A phenylalanine sits on a strand of the large ribosomal subunit protein uL18 from Silvanigrellales, with two glutamines for neighbours. Around it lie hydrophobic side chains and charged loops, and together they formed the site for a helical minibinder of 73 residues. None of these binders was made or tested; their structures and binding effects are all predictions.

The target sequence: MYRLINRKRIRQLRKMRFWRRRSSDLTKPRLCIFKSNRHIQAQVIDDVKGIVVACASSIEADMKSTGLRGKTMALKVGSLVAERAKNAGVSSVVFDRNGFTYHGRVQVLADSAREAGLQF

The starting binder: DPLEEFLEVYEEALKGASTLEDFDFALKTFEDARYYMIAALESGYSEEEKKKYMEKLEKIRKEIKEKLLKKAQ

Predicted complex (target, then binder):
Amino acid sequence: MYRLINRKRIRQLRKMRFWRRRSSDLTKPRLCIFKSNRHIQAQVIDDVKGIVVACASSIEADMKSTGLRGKTMALKVGSLVAERAKNAGVSSVVFDRNGFTYHGRVQVLADSAREAGLQF
Amino acid sequence: DPLEEFLEVYEEALKGASTLEDFDFALKTFEDARYYMIAALESGYSEEEKKKYMEKLEKIRKEIKEKLLKKAQ
């Protein structure tokens, strides 16, 4: 209730801060994070072309069949999105937390993506 | 093809047994990505490509929304 409203407002302010700071290389795709209590998703977005270059999500049938949850699922999503991005020819991105704080599942996903070869 | 891979995420989500929360997350993440892509499409694509992308995106968005509404009943 009140906590949910506050979290939405705080996240929106963090999204605005990201866009204000993004200045030097708009041609780089961004690795953008989405999460809810039960799900996590990462998208690599090419803002110039207006296309999602790679995506990995806990909602995929293959991901749901693993039975993984929490940080373990975040690790697999991060590894998978990095693999798909590299297969699409993208190895360097700008990390976009999409207003979420950098800890927990978000941090695990990011670390996993770096381990899999994405540079950011 | 990155567009086909992106769409496959949601096509796979639509095929499986899924909860209200699954479809809610799918719709929200789809709409948020679509929001960013619409802004970029206006600056970088041919009209033919834009139409093709928009038709595919709209078809999947409608399907997710229909599933979500059915689950909410």

The binder's second helix supplied most of the starting interface. Its Phe25, Thr29 and Asp32 gathered around that phenylalanine, the target's Phe34, while its Glu21 and Asp22 formed salt bridges with target Arg38 and Lys64. The first helix lay along the target's Val52, Cys55 and Ile59. Each mutant was built from the best design so far, called the template, and compared with it.

The M37Q mutant was predicted to bind less avidly than the template. The binder's Met37, on the second helix, had rested against target Gly50, Ile51 and Val52. Glutamine has a similar reach but ends in a polar amide, probably a poor match for this greasy patch. The mutant could not be placed reliably on the target, so its own contacts were unknown.

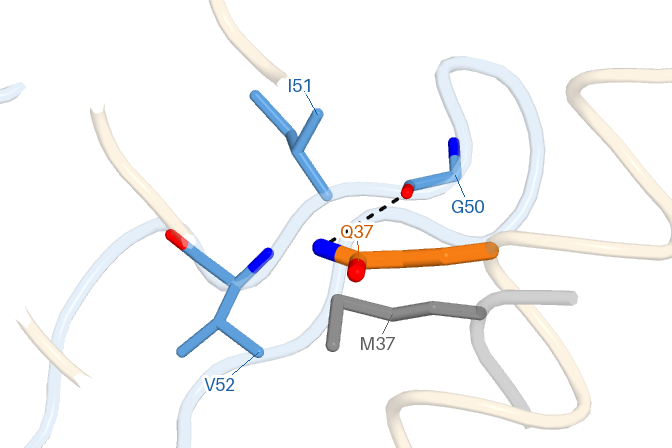
M37Q is shown with the old side chain in gray, the new one in orange, and target Gly50, Ile51 and Val52 in blue. These views use one predicted model apiece and draw its polar contacts as dashes; some don't hold up in repeat predictions, and the text doesn't count them.

Under S18E/T29I/Y53I, the modelled interaction was disfavoured. The binder's loop residue Ser18 had hydrogen-bonded to target Lys64, its Thr29 had met Phe34 and Gln41, and its Tyr53, on the third helix, had touched Ile51. No dependable pose emerged. Isoleucine may have been too bulky or too nonpolar beside the target's Gln41, but any of the three mutations could have been responsible.

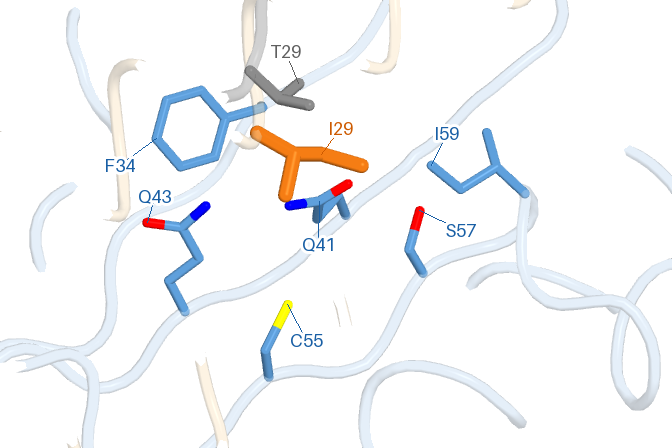
T29I is shown among target residues including Phe34, Gln41 and Gln43.

With V9L/T29V/M37F, the interface was expected to become weaker. Val9, on the binder's first helix, had fitted against target Cys55, Ile59 and Glu60. The mutant enlarged both this side chain and Met37 while removing the hydroxyl of Thr29. Its placement was uncertain, though the result suggested that extra hydrophobic bulk was no substitute for fit.

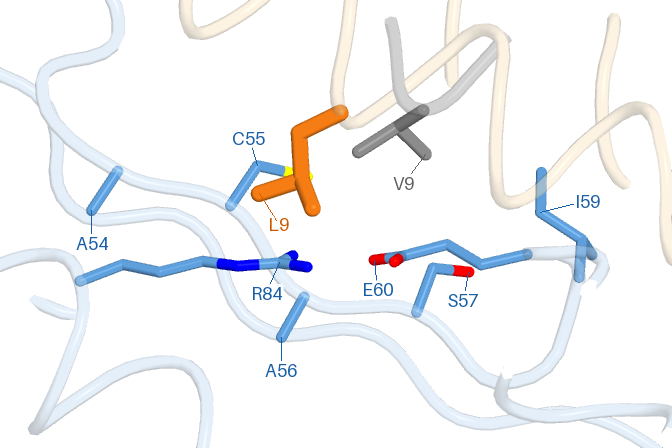
V9L appears with target Cys55, Ile59, Glu60 and their neighbours.

A13K/E21N/Y36E was computed to bind less tightly than the template. The binder's Ala13 had sat against target Ile59, its Glu21 had paired with Arg38, and its Tyr36 had leaned on Trp19 and Arg30 while hydrogen-bonding to Lys15. Losing a salt bridge, losing an aromatic ring and crowding a small position were all plausible costs, and there was no trustworthy structure to separate them.

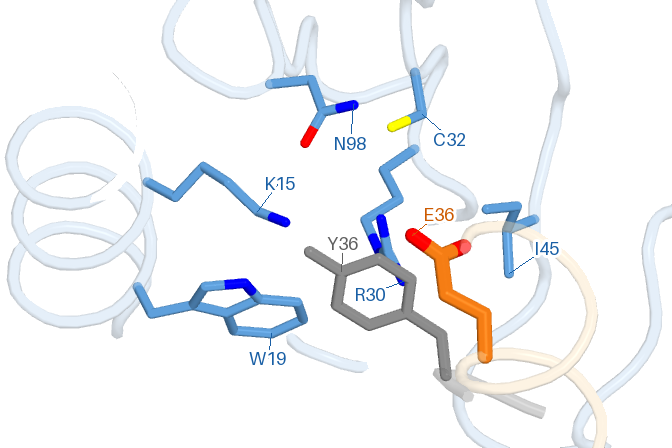
Y36E is drawn with target residues including Lys15, Trp19 and Arg30.

Predictions for L3E/V9A/E12N disfavoured the interaction. On the first helix, Leu3 had only grazed target Ile51 and Val52, as Glu12 had target Ala61. The binder's Val9 was more engaged, so trimming it to alanine may have cost useful packing, although the mutant's position on the target remained unresolved.

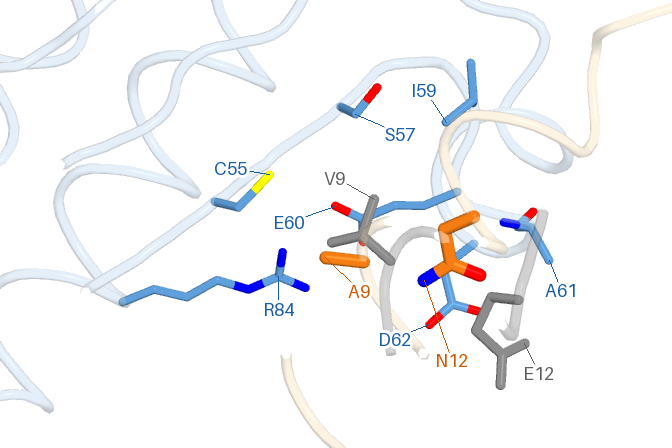
V9A and E12N are shown near target Cys55, Ile59, Glu60 and Ala61.

Under P2V/F25K/Y53M, the modelled interface became weaker. The binder's Pro2 and Tyr53 had touched target Val53 and Ile51, while its Phe25 had nestled among Phe34, Lys35, Ser36, His39, Ile40, Gln41 and Ile59. No clear pose was found. F25K was the natural suspect, though never tried alone, because it exchanged a broad ring for a positive charge beside an already basic loop.

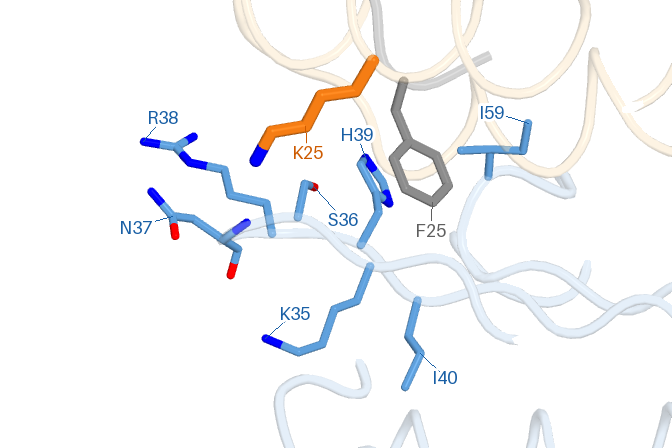
F25K is shown with target Lys35 through Ile40, along with Ile59.

The A40G mutant was predicted to bind more avidly, and it became the template. Ala40, on the binder's second helix, had pressed against target Asp47, whereas glycine only brushed Lys49 and Gly50 in the same target loop. Those contacts did not explain the gain. Glycine usually costs a helix some stability, but removing the methyl group may have let the two proteins settle together differently.

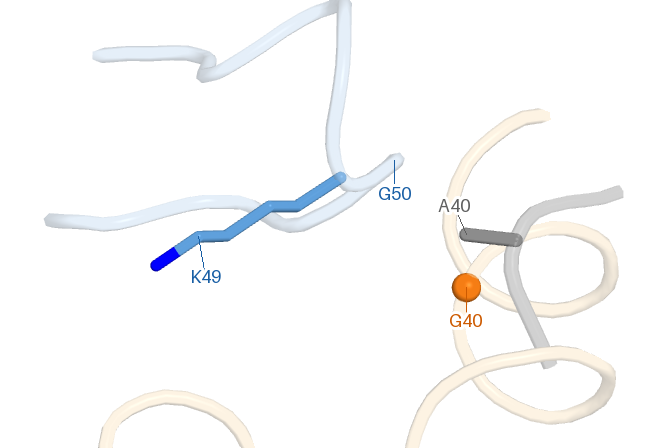
A40G appears beside target Lys49 and Gly50.

With A13L/G16N/A17L, the computed interaction was strongly disfavoured. These small residues sat where the binder's first helix ran into a loop: Ala13 against target Ile59, Gly16 making a backbone hydrogen bond to target Lys64, and Ala17 just reaching that lysine. The mutant had no convincing pose, perhaps because this corner could not accommodate three larger side chains.

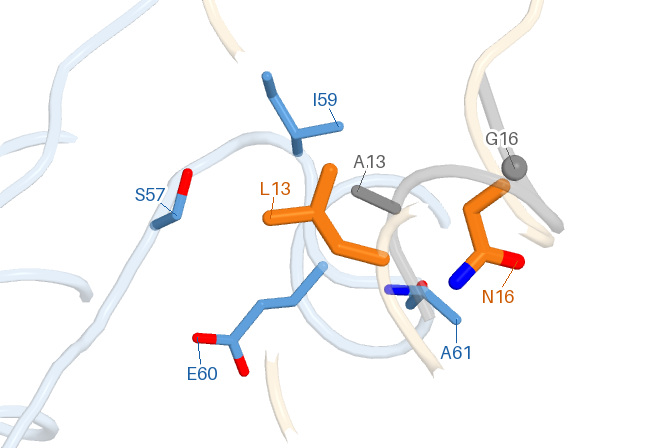
A13L and G16N are drawn with target Ser57, Ile59, Glu60 and Ala61.

P2Q/G16N/T29A was expected to make the interface much weaker. The binder's Pro2 had rested on target Val53, and its Thr29 by now hydrogen-bonded to Gln41 as well as touching Phe34. An alanine side chain cannot make that bond, and asparagine might have disturbed the backbone contact of binder Gly16. With no reliable placement, the blame could not be divided.

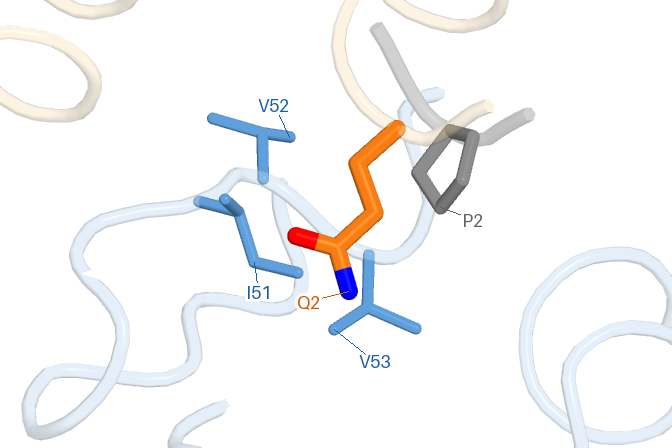
P2Q is shown near target Ile51, Val52 and Val53.

A13S/D32N/A39Q was predicted to bind far more avidly, and all three mutations were carried forward. The binder's Ser13 stayed against target Ile59 and added a hydrogen bond to its backbone. Asn32 kept the aspartate's contact with target Phe34 and gained a hydrogen bond to Gln43, which also formed a backbone hydrogen bond with binder Thr29. Unlike aspartate, asparagine can both donate and accept such bonds, which may have suited a glutamine partner. The binder's Gln39 made no lasting contact.

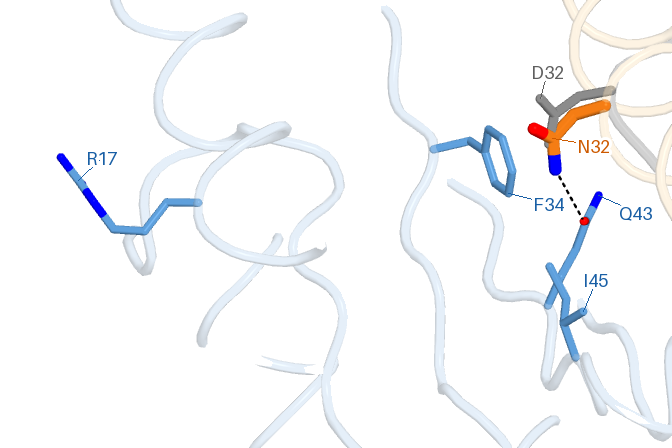
D32N is shown with target Arg17, Phe34, Gln43 and Ile45.

Under L3R/K28R/M37Q, the modelled interaction was heavily disfavoured. Neither Leu3 nor Lys28 of the binder had held a steady contact in this template, but its Met37 had lain against target Val52. The mutant could not be positioned with confidence. Since M37Q had already fared poorly alone, a polar group on that hydrophobic patch was the likeliest cause.

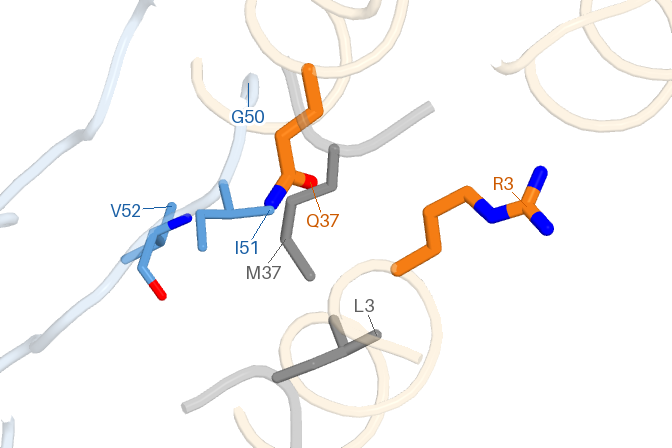
M37Q and L3R appear with target Gly50, Ile51 and Val52.

With V9K, the predicted interface became weaker. The valine had packed against target Cys55 and Glu60, but the lysine lay against target Arg84, bringing two positive charges together. The binder's Tyr10 also lost its hydrogen bond to target Gln41. Repulsion and the loss of a compact hydrophobic contact probably both contributed.

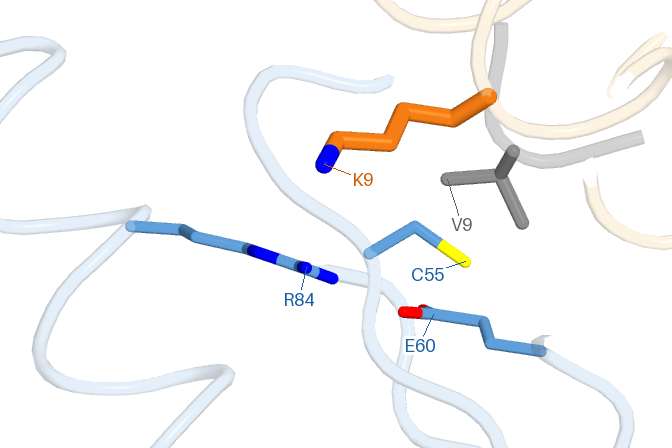
V9K is drawn with target Cys55, Glu60 and Arg84.

A17Q/T29S/Y36H was computed to bind far less tightly than the template. The binder's Ala17 had only skimmed target Lys64, but its Thr29 had engaged Phe34, Gln41 and Gln43, and its Tyr36 had hydrogen-bonded to Arg30 while resting on Arg30 and Ile45. Serine and histidine can still form hydrogen bonds, so lost reach and packing may have mattered, though no firm pose supported that reading.

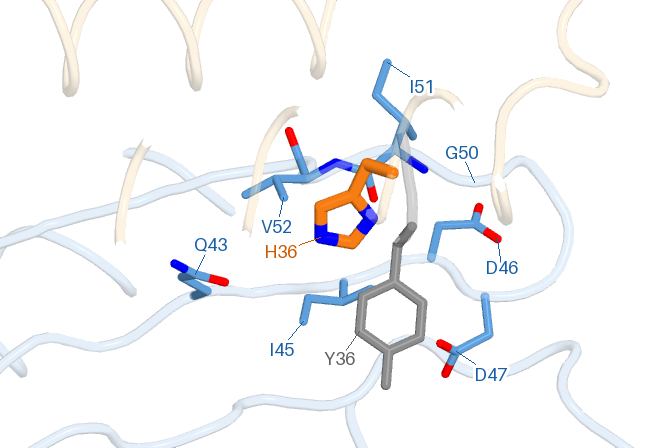
Y36H is shown among target residues including Gln43, Ile45 and Asp47.

Under S13A, the interaction was predicted to be essentially unaffected, and the template kept its serine. Alanine still touched target Ile59 but gave up the hydrogen bond to its backbone. That bond therefore seemed dispensable, which pointed to D32N or A39Q as the source of the earlier gain. Of those two, only the asparagine had a steady partner on the target.

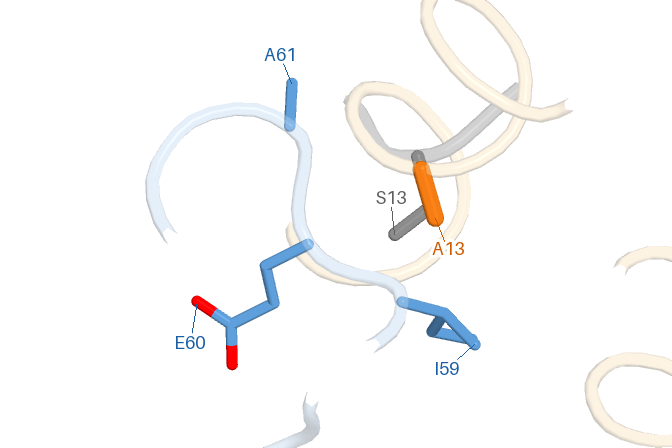
S13A appears beside target Ile59, Glu60 and Ala61.

Y10F/N32D/Q39A was expected to leave the interface much weaker. It reversed those same two mutations and removed the hydroxyl from binder Tyr10, which had hydrogen-bonded to target Gln41 and touched Ile59. No secure pose was obtained. Bonds to both target glutamines were at risk, so the result fitted a role for binder Asn32 without isolating it.

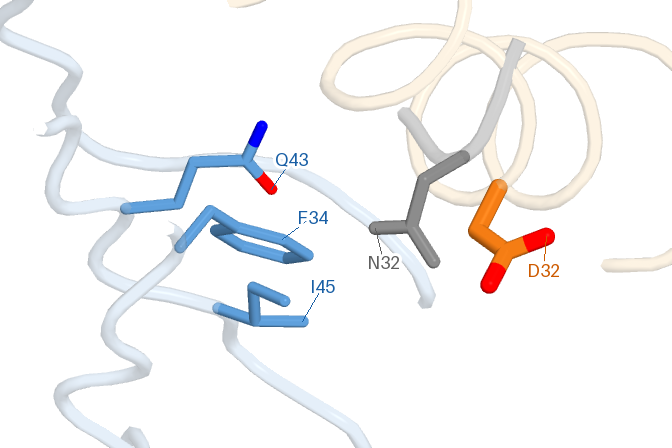
N32D is shown with target Phe34, Gln43 and Ile45.

The E21M mutant was predicted to bind far less avidly than the template. Glu21, early in the binder's second helix, had lain along target Arg38 and formed a salt bridge with it. Methionine offers similar length without the charge. Its contacts could not be established, but so large a loss from one mutation suggested that the charge pair was important.

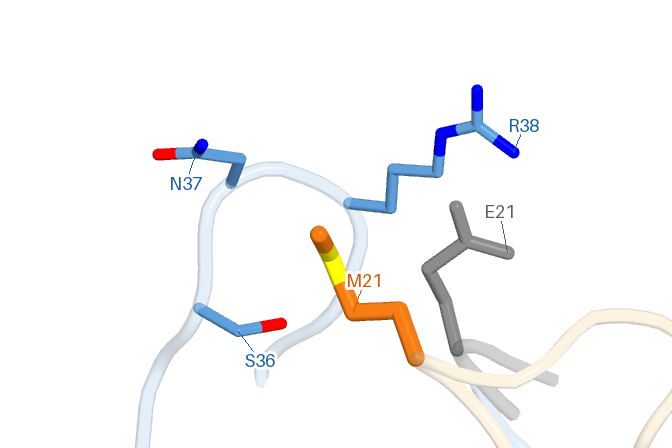
E21M is drawn near target Ser36, Asn37 and Arg38.

Under L3R/E12K/A33G, the modelled interaction was strongly favoured, and this mutant became the template. The binder's Arg3 reached target Ile51, where leucine had made no steady contact. Its Lys12 lay against target Glu60 and shared a backbone-to-backbone hydrogen bond with Ala61, which the glutamate had scarcely touched. Reversing the charge beside that acidic residue may have helped, despite the nearby target Arg84. The binder's Gly33 brushed target Gln43 and Val52 as alanine had, and its Phe6 lost contact with Cys55. No single mutation could be given the credit.

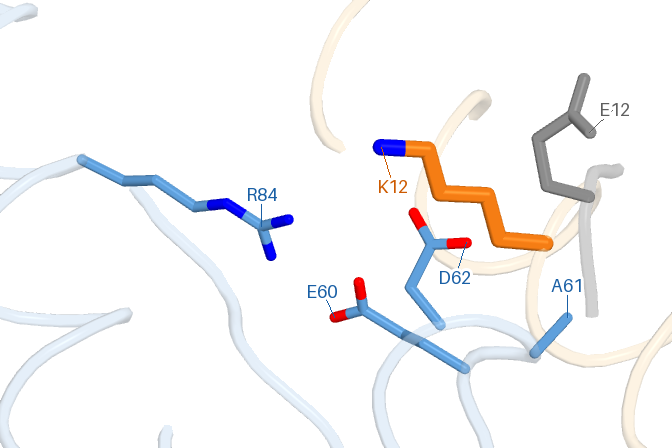
E12K is shown with target Glu60, Ala61, Asp62 and Arg84.

With K12R/F25M/G40S, the computed interface became much weaker. This happened even though binder Arg12 added a salt bridge to target Glu60 and binder Tyr36 gained contact with Ile51. Met25 kept many of the phenylalanine's partners but lost target Ser36 and Gln41, while Ser40 grazed target Lys49 and Gly50 just as glycine had. A flexible chain may have filled the ring's space poorly, or position 40 may have been best without a side chain.

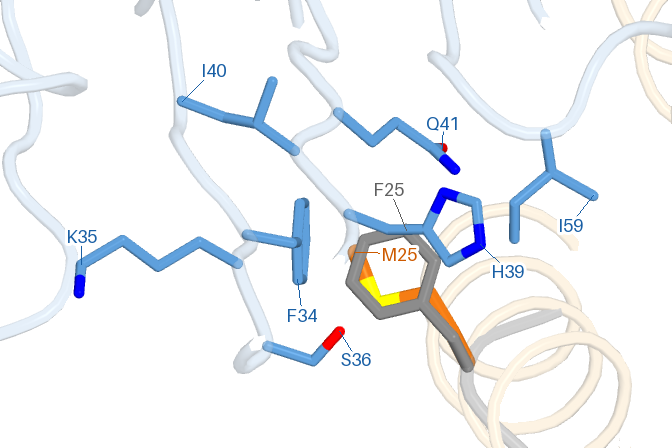
F25M appears among target residues including Phe34, Ser36, His39, Gln41 and Ile59.

The best design overall therefore carried L3R/E12K/A13S/D32N/A33G/A39Q/A40G. It was predicted to bind far better than the starting binder, and its interface was modelled with confidence.

The final sequence: DPREEFLEVYEKSLKGASTLEDFDFALKTFENGRYYMIQGLESGYSEEEKKKYMEKLEKIRKEIKEKLLKKAQ

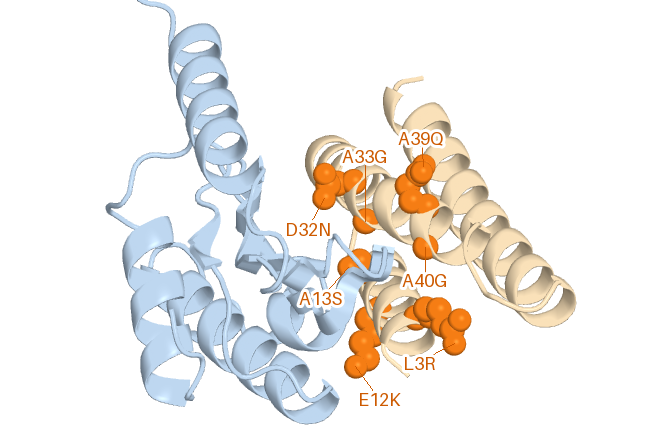
The final complex is shown with the target in pale blue, the binder in pale orange, and side chains that differ from the start as orange spheres.

Taken together, the predictions favoured a binder whose second helix matched the target's chemistry turn by turn. That meant an acid at position 21 for target Arg38, an aromatic ring at 25 among target Phe34, His39 and Ile59, and methionine at 37 against target Val52. Neutral hydrogen-bonding residues appeared to suit the middle of the site, with binder Tyr10, Thr29 and Asn32 serving target Gln41 and Gln43, and binder Tyr36 reaching Arg30. Single mutations supported the choices at 21 and 37, while the others rested on combined changes. The binder's Asp22, paired with target His39 and Lys64, was never varied.

Elsewhere on the binder, the predictions favoured valine at 9, either alanine or serine at 13, and glycine at 40. Glycine at 16 and the combination of Arg3, Lys12 and Gly33 also belonged to the better designs, though their individual worth was unresolved. The changes to avoid were removing the charge at 21, putting a polar amide at 37 or a lysine at 9, and probably crowding the end of the first helix or giving up the ring at 25.